Fitting a nanobody to an archaeal Toprim protein

A leucine sits at the very end of our target, a Toprim domain-containing protein from a Candidatus Aenigmatarchaeota archaeon. With the phenylalanine before it, it forms a greasy tail on a chain rich in charged residues.

Target sequence: MDKEMEAFLELKNLVEKMNVEISCVLVEGRKDKEALQKIGYKGKIVYANELRKAKGKIVILTDFDEEGKEIAKRIIRILGERNVDMFFRNEIGKILKSIGRNDIQAISNLCKKYEKFL

Starting nanobody (VHH): QVQLVETGGGSVQAGDSLTLSCAASERGVSIFKMGWYRQVPGKEREPVAALNLSTGKANYADSVEGRFTISRDNAKNTMYLRMSSLKPEDTAVYYCAAVTLRRRSWYYLYWGQGTQVTVSS

The predicted pose of the binder on its target:
Amino acid sequence: MDKEMEAFLELKNLVEKMNVEISCVLVEGRKDKEALQKIGYKGKIVYANELRKAKGKIVILTDFDEEGKEIAKRIIRILGERNVDMFFRNEIGKILKSIGRNDIQAISNLCKKYEKFL
Amino acid sequence: QVQLVETGGGSVQAGDSLTLSCAASERGVSIFKMGWYRQVPGKEREPVAALNLSTGKANYADSVEGRFTISRDNAKNTMYLRMSSLKPEDTAVYYCAAVTLRRRSWYYLYWGQGTQVTVSS
Repeated sequence: MDKEMEAFLELKNLVEKMNVEISCVLVEGRKDKEALQKIGYKGKIVYANELRKAKGKIVILTDFDEEGKEIAKRIIRILGERNVDMFFRNEIGKILKSIGRNDIQAISNLCKKYEKFL
Repeated sequence: QVQLVETGGGSVQAGDSLTLSCAASERGVSIFKMGWYRQVPGKEREPVAALNLSTGKANYADSVEGRFTISRDNAKNTMYLRMSSLKPEDTAVYYCAAVTLRRRSWYYLYWGQGTQVTVSS
């Protein structure tokens, strides 16, 4: 069974839903932004240190390690729970965990391996 | 749904050619990409070739580019992988794969059962 290939396809499907359902994604850095663009996210991407630019329904995509989770908790307190969508963050975290990863950069690695074939 | 049946595998010598076939039967869904993957025991399945059925564009893994050709016969709903200049490292189980799109936002992946290709020195 090819868990990475399945994860890539699940991520593509999830991102297509994000393109329809959410307003903005918050990321930690430029490589994370590039990874999301590469997997097909077409909406607004804002850096976590520029929260004032985030509007509408927001998905927080800091890494899923302890530091990234703490950053996400702090952002939720600042923005208010009603403005943050936890569904997509949680689903992405599950998919990455299924292949032994906890970082957004893993998305870029999957794209390099599978994007021309799936 | 989708059923895929591979044929054409076998044992050949290095330098030989072999053509794999994948007959597709789908119901209630549309296939928009088809491809070939291969797996050596103990390793992950790896992509070999893919064909976008709406554009006709083919993509190949670097290890097979120039030696393998993917094609499709629309009348028979059958995809082919023509493999030439075969090398021992091409030895693997080859799987046909199809990607469908349901309700625009959903990609589903279907697999055949695989066909063995063995290339001897």

Every structure and binding outcome here comes from computer prediction, and none has been measured. Residues are numbered sequentially along each chain, not by an antibody scheme. Each candidate makes swaps in the binding loops (CDR1, CDR2 and CDR3) of the current lead, the best design so far. At first that is the starting nanobody, which cannot be placed reliably on the target.

Problem: What do A50M in the binder's CDR2 and V99Y in its CDR3 do together?

Solution: The pair is predicted to impair binding. Both swaps add bulk, but neither this candidate nor the start has a dependable position on the target, so contacts cannot explain the loss.

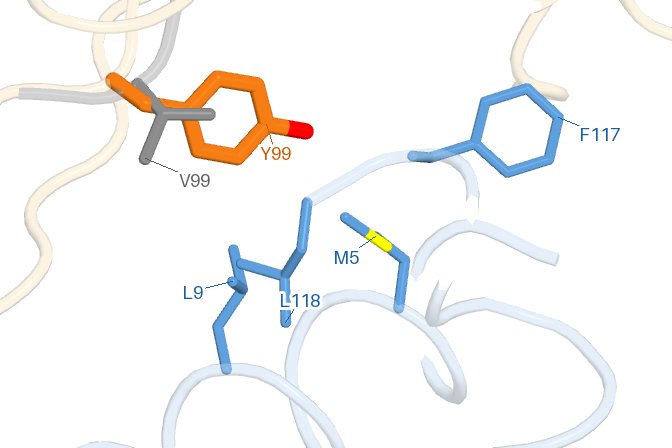
Binder swap V99Y is shown with target M5, L9, F117 and L118, with the old side chain gray, the new one orange and target residues blue. These views use one predicted model apiece and draw its polar contacts as dashes; a bond that most other predictions lack is treated as absent in the text.

Problem: How does Y107N in CDR3 fare?

Solution: This swap is expected to hurt. An aromatic ring gives way to a small polar amide, and the binder's placement stays uncertain.

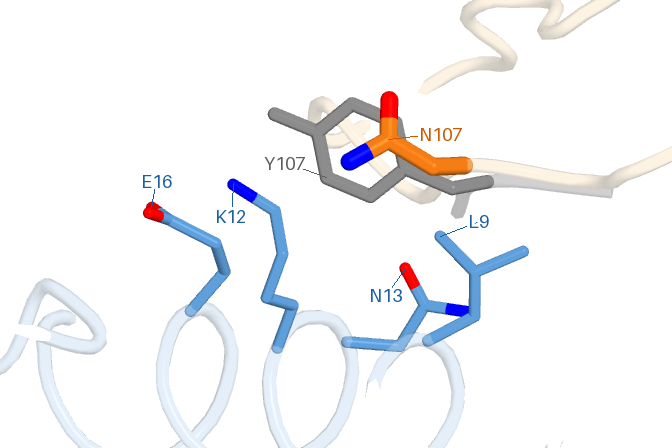
Binder swap Y107N appears with target L9, K12, N13 and E16.

Problem: What about exchanging rings in CDR3, with W106Y and Y107F?

Solution: Predicted binding is about the same, so the start remains the current lead. This candidate does settle into a defined position. Binder Y106 lies against target K17 and hydrogen-bonds to it, while binder F107 rests on target K12 and N13, with a backbone hydrogen bond to N13. These contacts bring no overall gain.

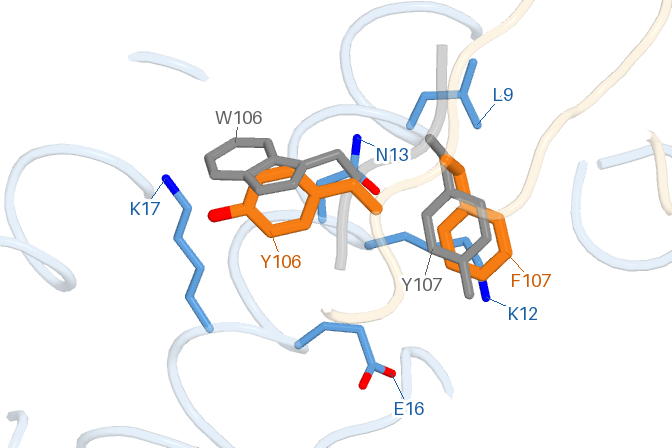
Binder swaps W106Y and Y107F are drawn with target L9, K12, N13, E16 and K17.

Problem: What comes of K33Y in CDR1 with W106L in CDR3?

Solution: The combination is predicted to impair binding. A charged side chain becomes a bulky ring and a large ring system becomes leucine, leaving no trustworthy interface to inspect.

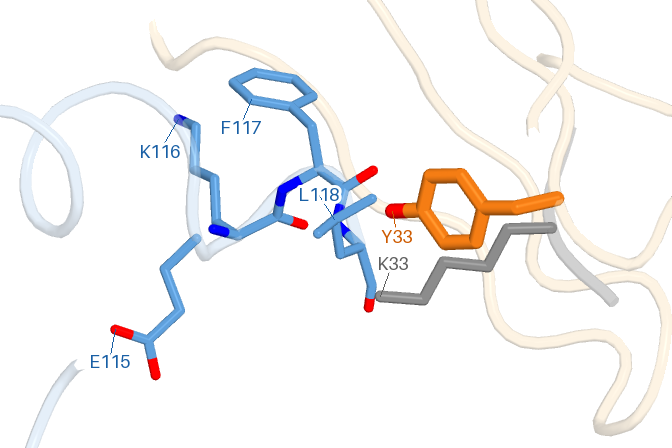
Binder swap K33Y is shown with target E115, K116, F117 and L118.

Problem: And K33Q paired with Y107I?

Solution: These swaps are expected to hurt. Glutamine removes the charge at binder position 33 but stays polar, and isoleucine removes the ring at 107. The complex is still too uncertain to suggest a cause.

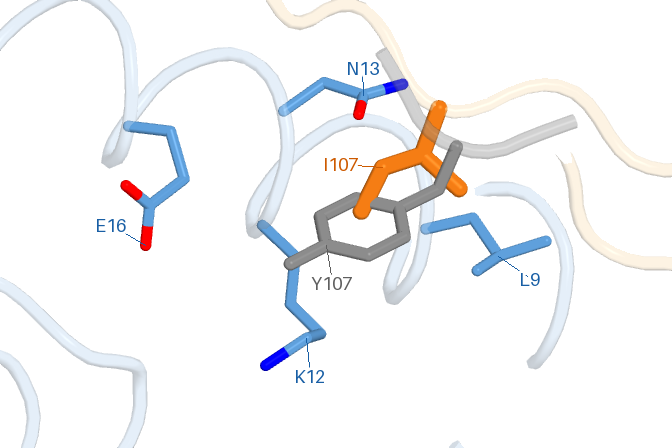
Binder swap Y107I appears with target L9, K12, N13 and E16.

Problem: What does W106L do alone?

Solution: It leaves predicted binding essentially unchanged and the placement unresolved, so it is not kept. That hints that K33Y was the costly half of the earlier pair.

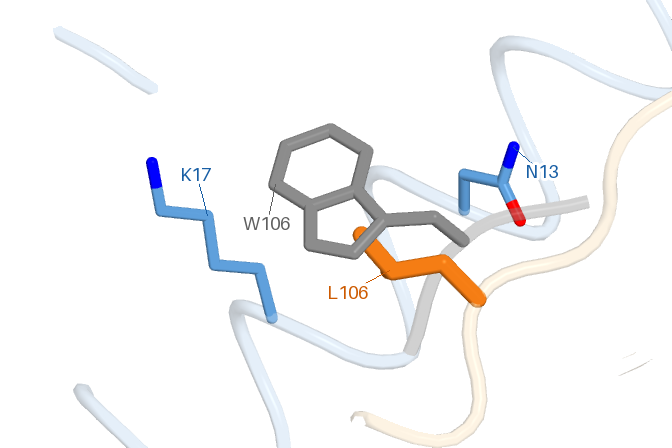
Binder swap W106L is drawn with target N13 and K17.

Problem: How do the hydrophobic swaps K33V and A50L fare together?

Solution: They are predicted to impair binding. Position 33 shrinks and loses its charge while position 50 grows, and the binder still finds no clear seat. The start remains the current lead.

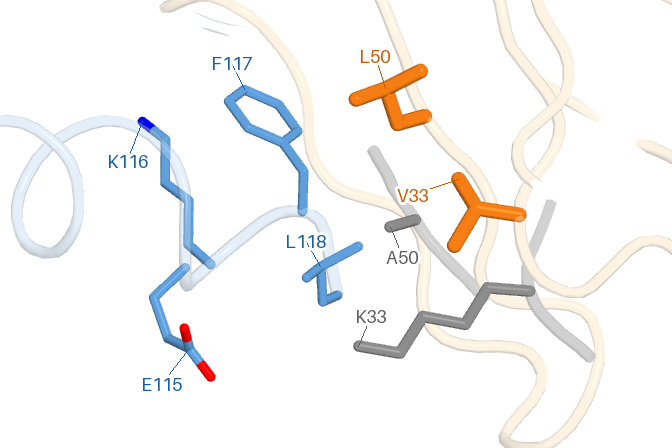
Binder swaps K33V and A50L are shown with target E115, K116, F117 and L118.

Problem: What about K33V by itself?

Solution: It is predicted to improve binding greatly, and this candidate becomes the current lead. The previously unsettled binder now docks with its V33 against target L118, the terminal leucine. A compact, nonpolar side chain plausibly suits that neighbor better than charged lysine, polar glutamine or bulky tyrosine, though the latter two were never tried alone.

The previous candidate differs only by A50L, so that swap erases the gain. Binder position 50 probably has little spare room, which would also fit the result for the A50M pair.

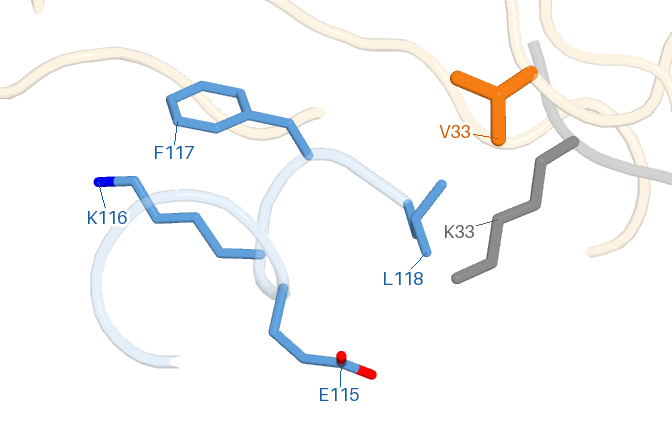
Binder swap K33V appears with target E115, K116, F117 and L118.

Problem: With V33 in place, what follows from F32Y in CDR1 plus W106L and L109I in CDR3?

Solution: The trio is expected to help, and all three carry forward. Binder Y32 grazes target L118, where F32 had no lasting contact. Binder W106 lay against target N13 and K17, and leucine keeps only N13. Binder L109 met target M5, E6 and L9, and isoleucine keeps only L9. These mostly reduced contacts do not explain the gain, and no single swap can be credited.

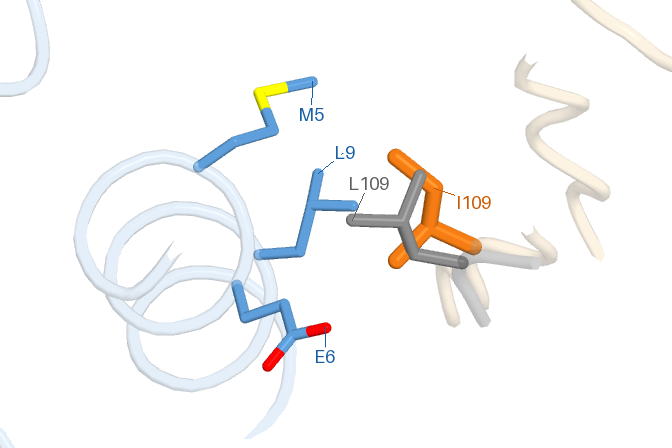
Binder swap L109I is drawn with target M5, E6 and L9.

Problem: What happens when CDR3 takes R104S, S105Q and I109R?

Solution: The set is predicted to impair binding and is dropped. Binder position 104 loses a faint touch on target E16, while 105 still leans on it. Binder R109 keeps the contact with target L9, reaches M5 and forms salt bridges with D2 and E6, but binder W111 loses its hydrogen bond to target E6. The new charge pairs may not repay that loss and the cost of pulling arginine out of water, although the other swaps could also be responsible.

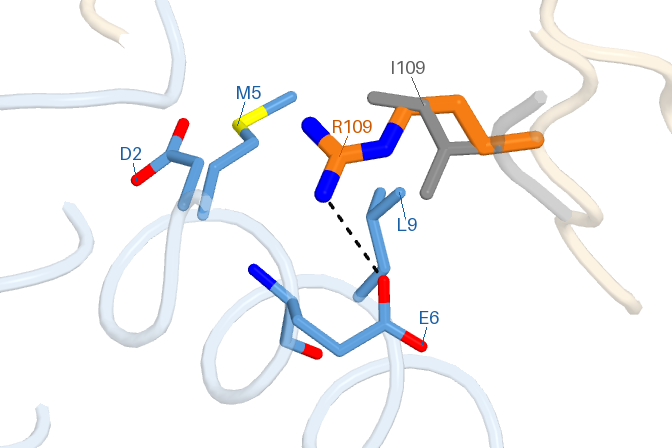
Binder swap I109R is shown with target D2, M5, E6 and L9.

Problem: How does CDR3 respond to the acidic swaps S105D and L106E?

Solution: Predicted binding holds level, and neither is kept. Binder D105 rests on target E16 as serine did, but now brings like charges close together. Binder E106 only brushes target N13, where leucine sat more snugly. Both changes look unfavorable, so this stretch seems tolerant.

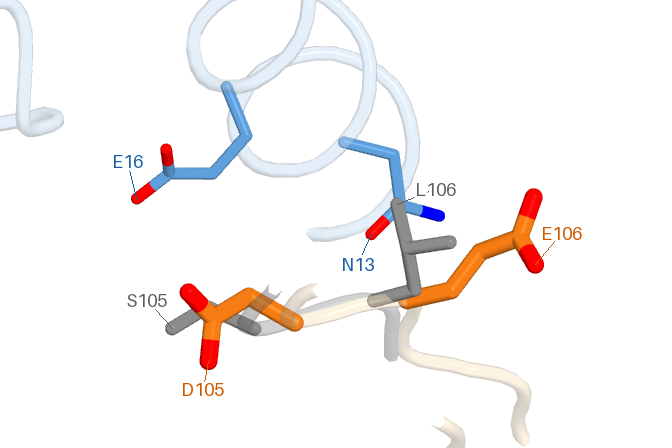
Binder swaps S105D and L106E appear with target N13 and E16.

Problem: What is the effect of R104Y in CDR3?

Solution: Little difference is expected, and the current lead stands. Arginine and tyrosine both just skim target E16, suggesting that binder position 104 lies at the rim of the interface.

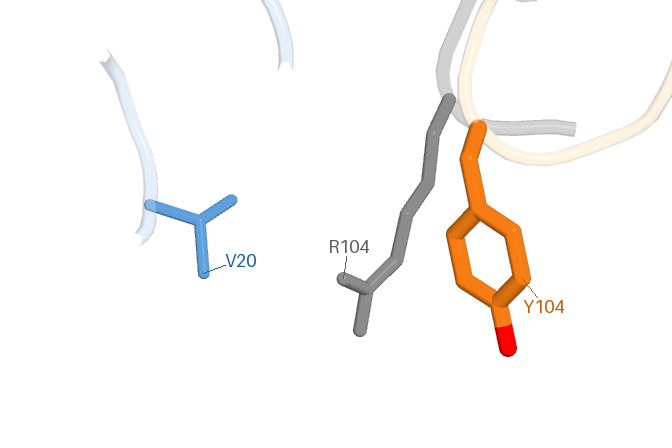
Binder swap R104Y is drawn with target V20.

Problem: What do V99I and S105G, both in CDR3, bring?

Solution: Together they are predicted to improve binding, and both join the current lead. Binder I99 touches target L9 and L118 as valine did, and its extra carbon may fill the space between those leucines better. Binder G105 gives up serine's contact with target E16 for a light touch on N13, and may let the loop bend more freely. Either swap could account for the gain.

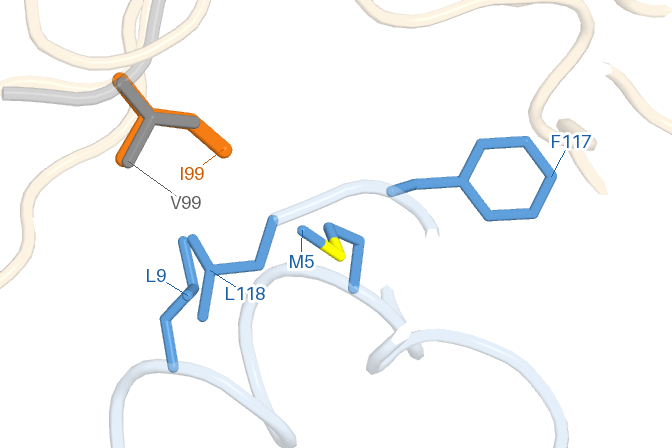
Binder swap V99I is shown with target M5, L9, F117 and L118.

Problem: How about L101K alongside R104Y in CDR3?

Solution: The prediction barely moves, so both are left behind. Neither leucine nor lysine at binder position 101 holds a target contact, and 104 still only grazes target E16.

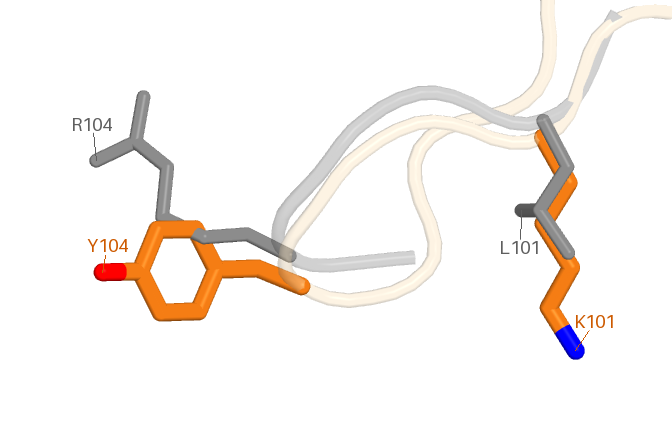
Binder swaps L101K and R104Y appear with no target residue close enough to draw.

Problem: What results from S30P in CDR1 and R102D in CDR3?

Solution: This pair is expected to help, and it gives the new current lead. Neither position consistently touches the target before or after, but binder L106 gains a contact with target E16. The effect may be indirect: proline restricts the backbone, and reversing a charge could shift CDR3. Their contributions cannot be separated.

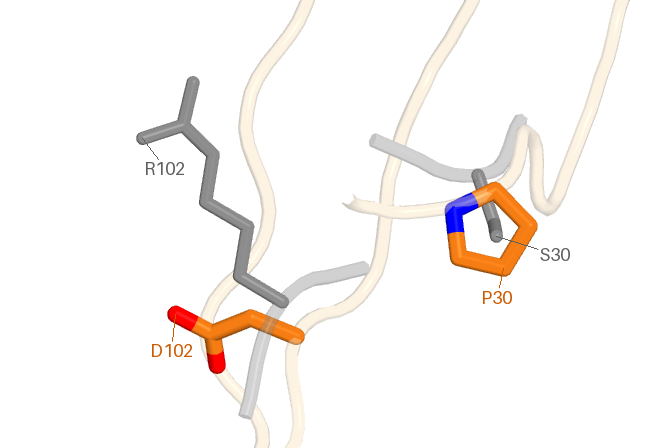
Binder swaps S30P and R102D are shown with no target residue near enough to include.

Problem: What if S54D in CDR2 accompanies L101K and R104Y?

Solution: Binding is predicted to stay much the same, and the swaps are not kept. Binder positions 54 and 101 still lack stable target contacts, and 104 keeps its glancing touch on target E16. Elsewhere, binder E44 comes near the like-charged target D2, with no evident net cost.

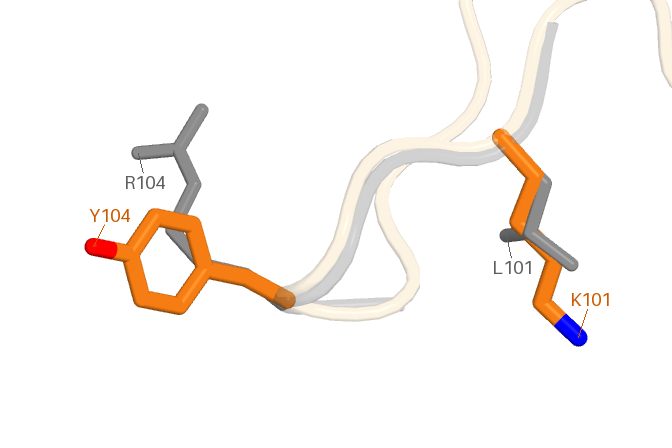
Binder swaps L101K and R104Y are drawn without target residues, as none is close enough.

The best design overall carries S30P, F32Y, K33V, V99I, R102D, S105G, W106L and L109I. It is predicted to bind far better than the start, with a confidently modelled interface.

Final sequence: QVQLVETGGGSVQAGDSLTLSCAASERGVPIYVMGWYRQVPGKEREPVAALNLSTGKANYADSVEGRFTISRDNAKNTMYLRMSSLKPEDTAVYYCAAITLDRRGLYYIYWGQGTQVTVSS

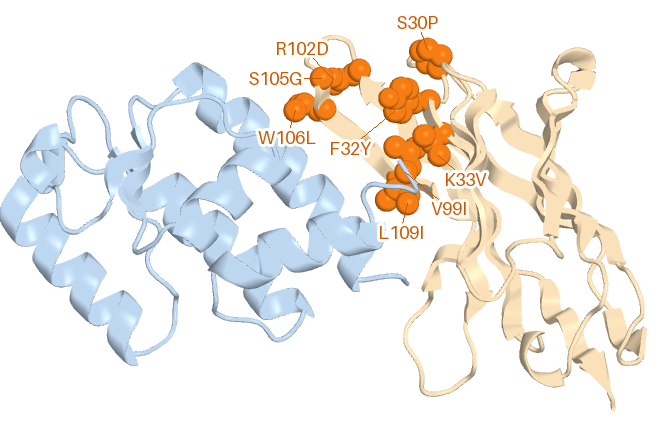
The whole final complex has the target in pale blue, the binder in pale orange and the side chains that differ from the start as orange spheres.

So what does this target want? The predictions favor compact hydrophobic side chains around its tail and first helix. The clearest case is binder V33 on target L118. Nearby, binder I99 spans target L9 and L118, binder I109 meets L9, and the small binder A50 fits against target F117. Binder L106 covers target N13, E16 and K17, though that position tolerates other side chains. Binder Y107 lies on target L9, K12 and L118, with a backbone hydrogen bond to N13. A ring seems preferred there, since the candidate with phenylalanine held level while those with asparagine or isoleucine fell back.

The binder's framework, never varied, also carries much of the modelled interface. Its Y37, R45 and W111 cover the target's first residues, with W111 hydrogen-bonding to target E6, and its P47 rests on target Y114 and F117. Binder N59 and Y60 hydrogen-bond to target K116, and binder D62 adds a salt bridge to it.

The predictions argue against lysine or tyrosine at binder position 33, extra bulk at 50 and, more tentatively, arginine at 109, and they are largely indifferent to L101K and R104Y. Above all, they favor a close, nonpolar fit around target L9, F117 and L118.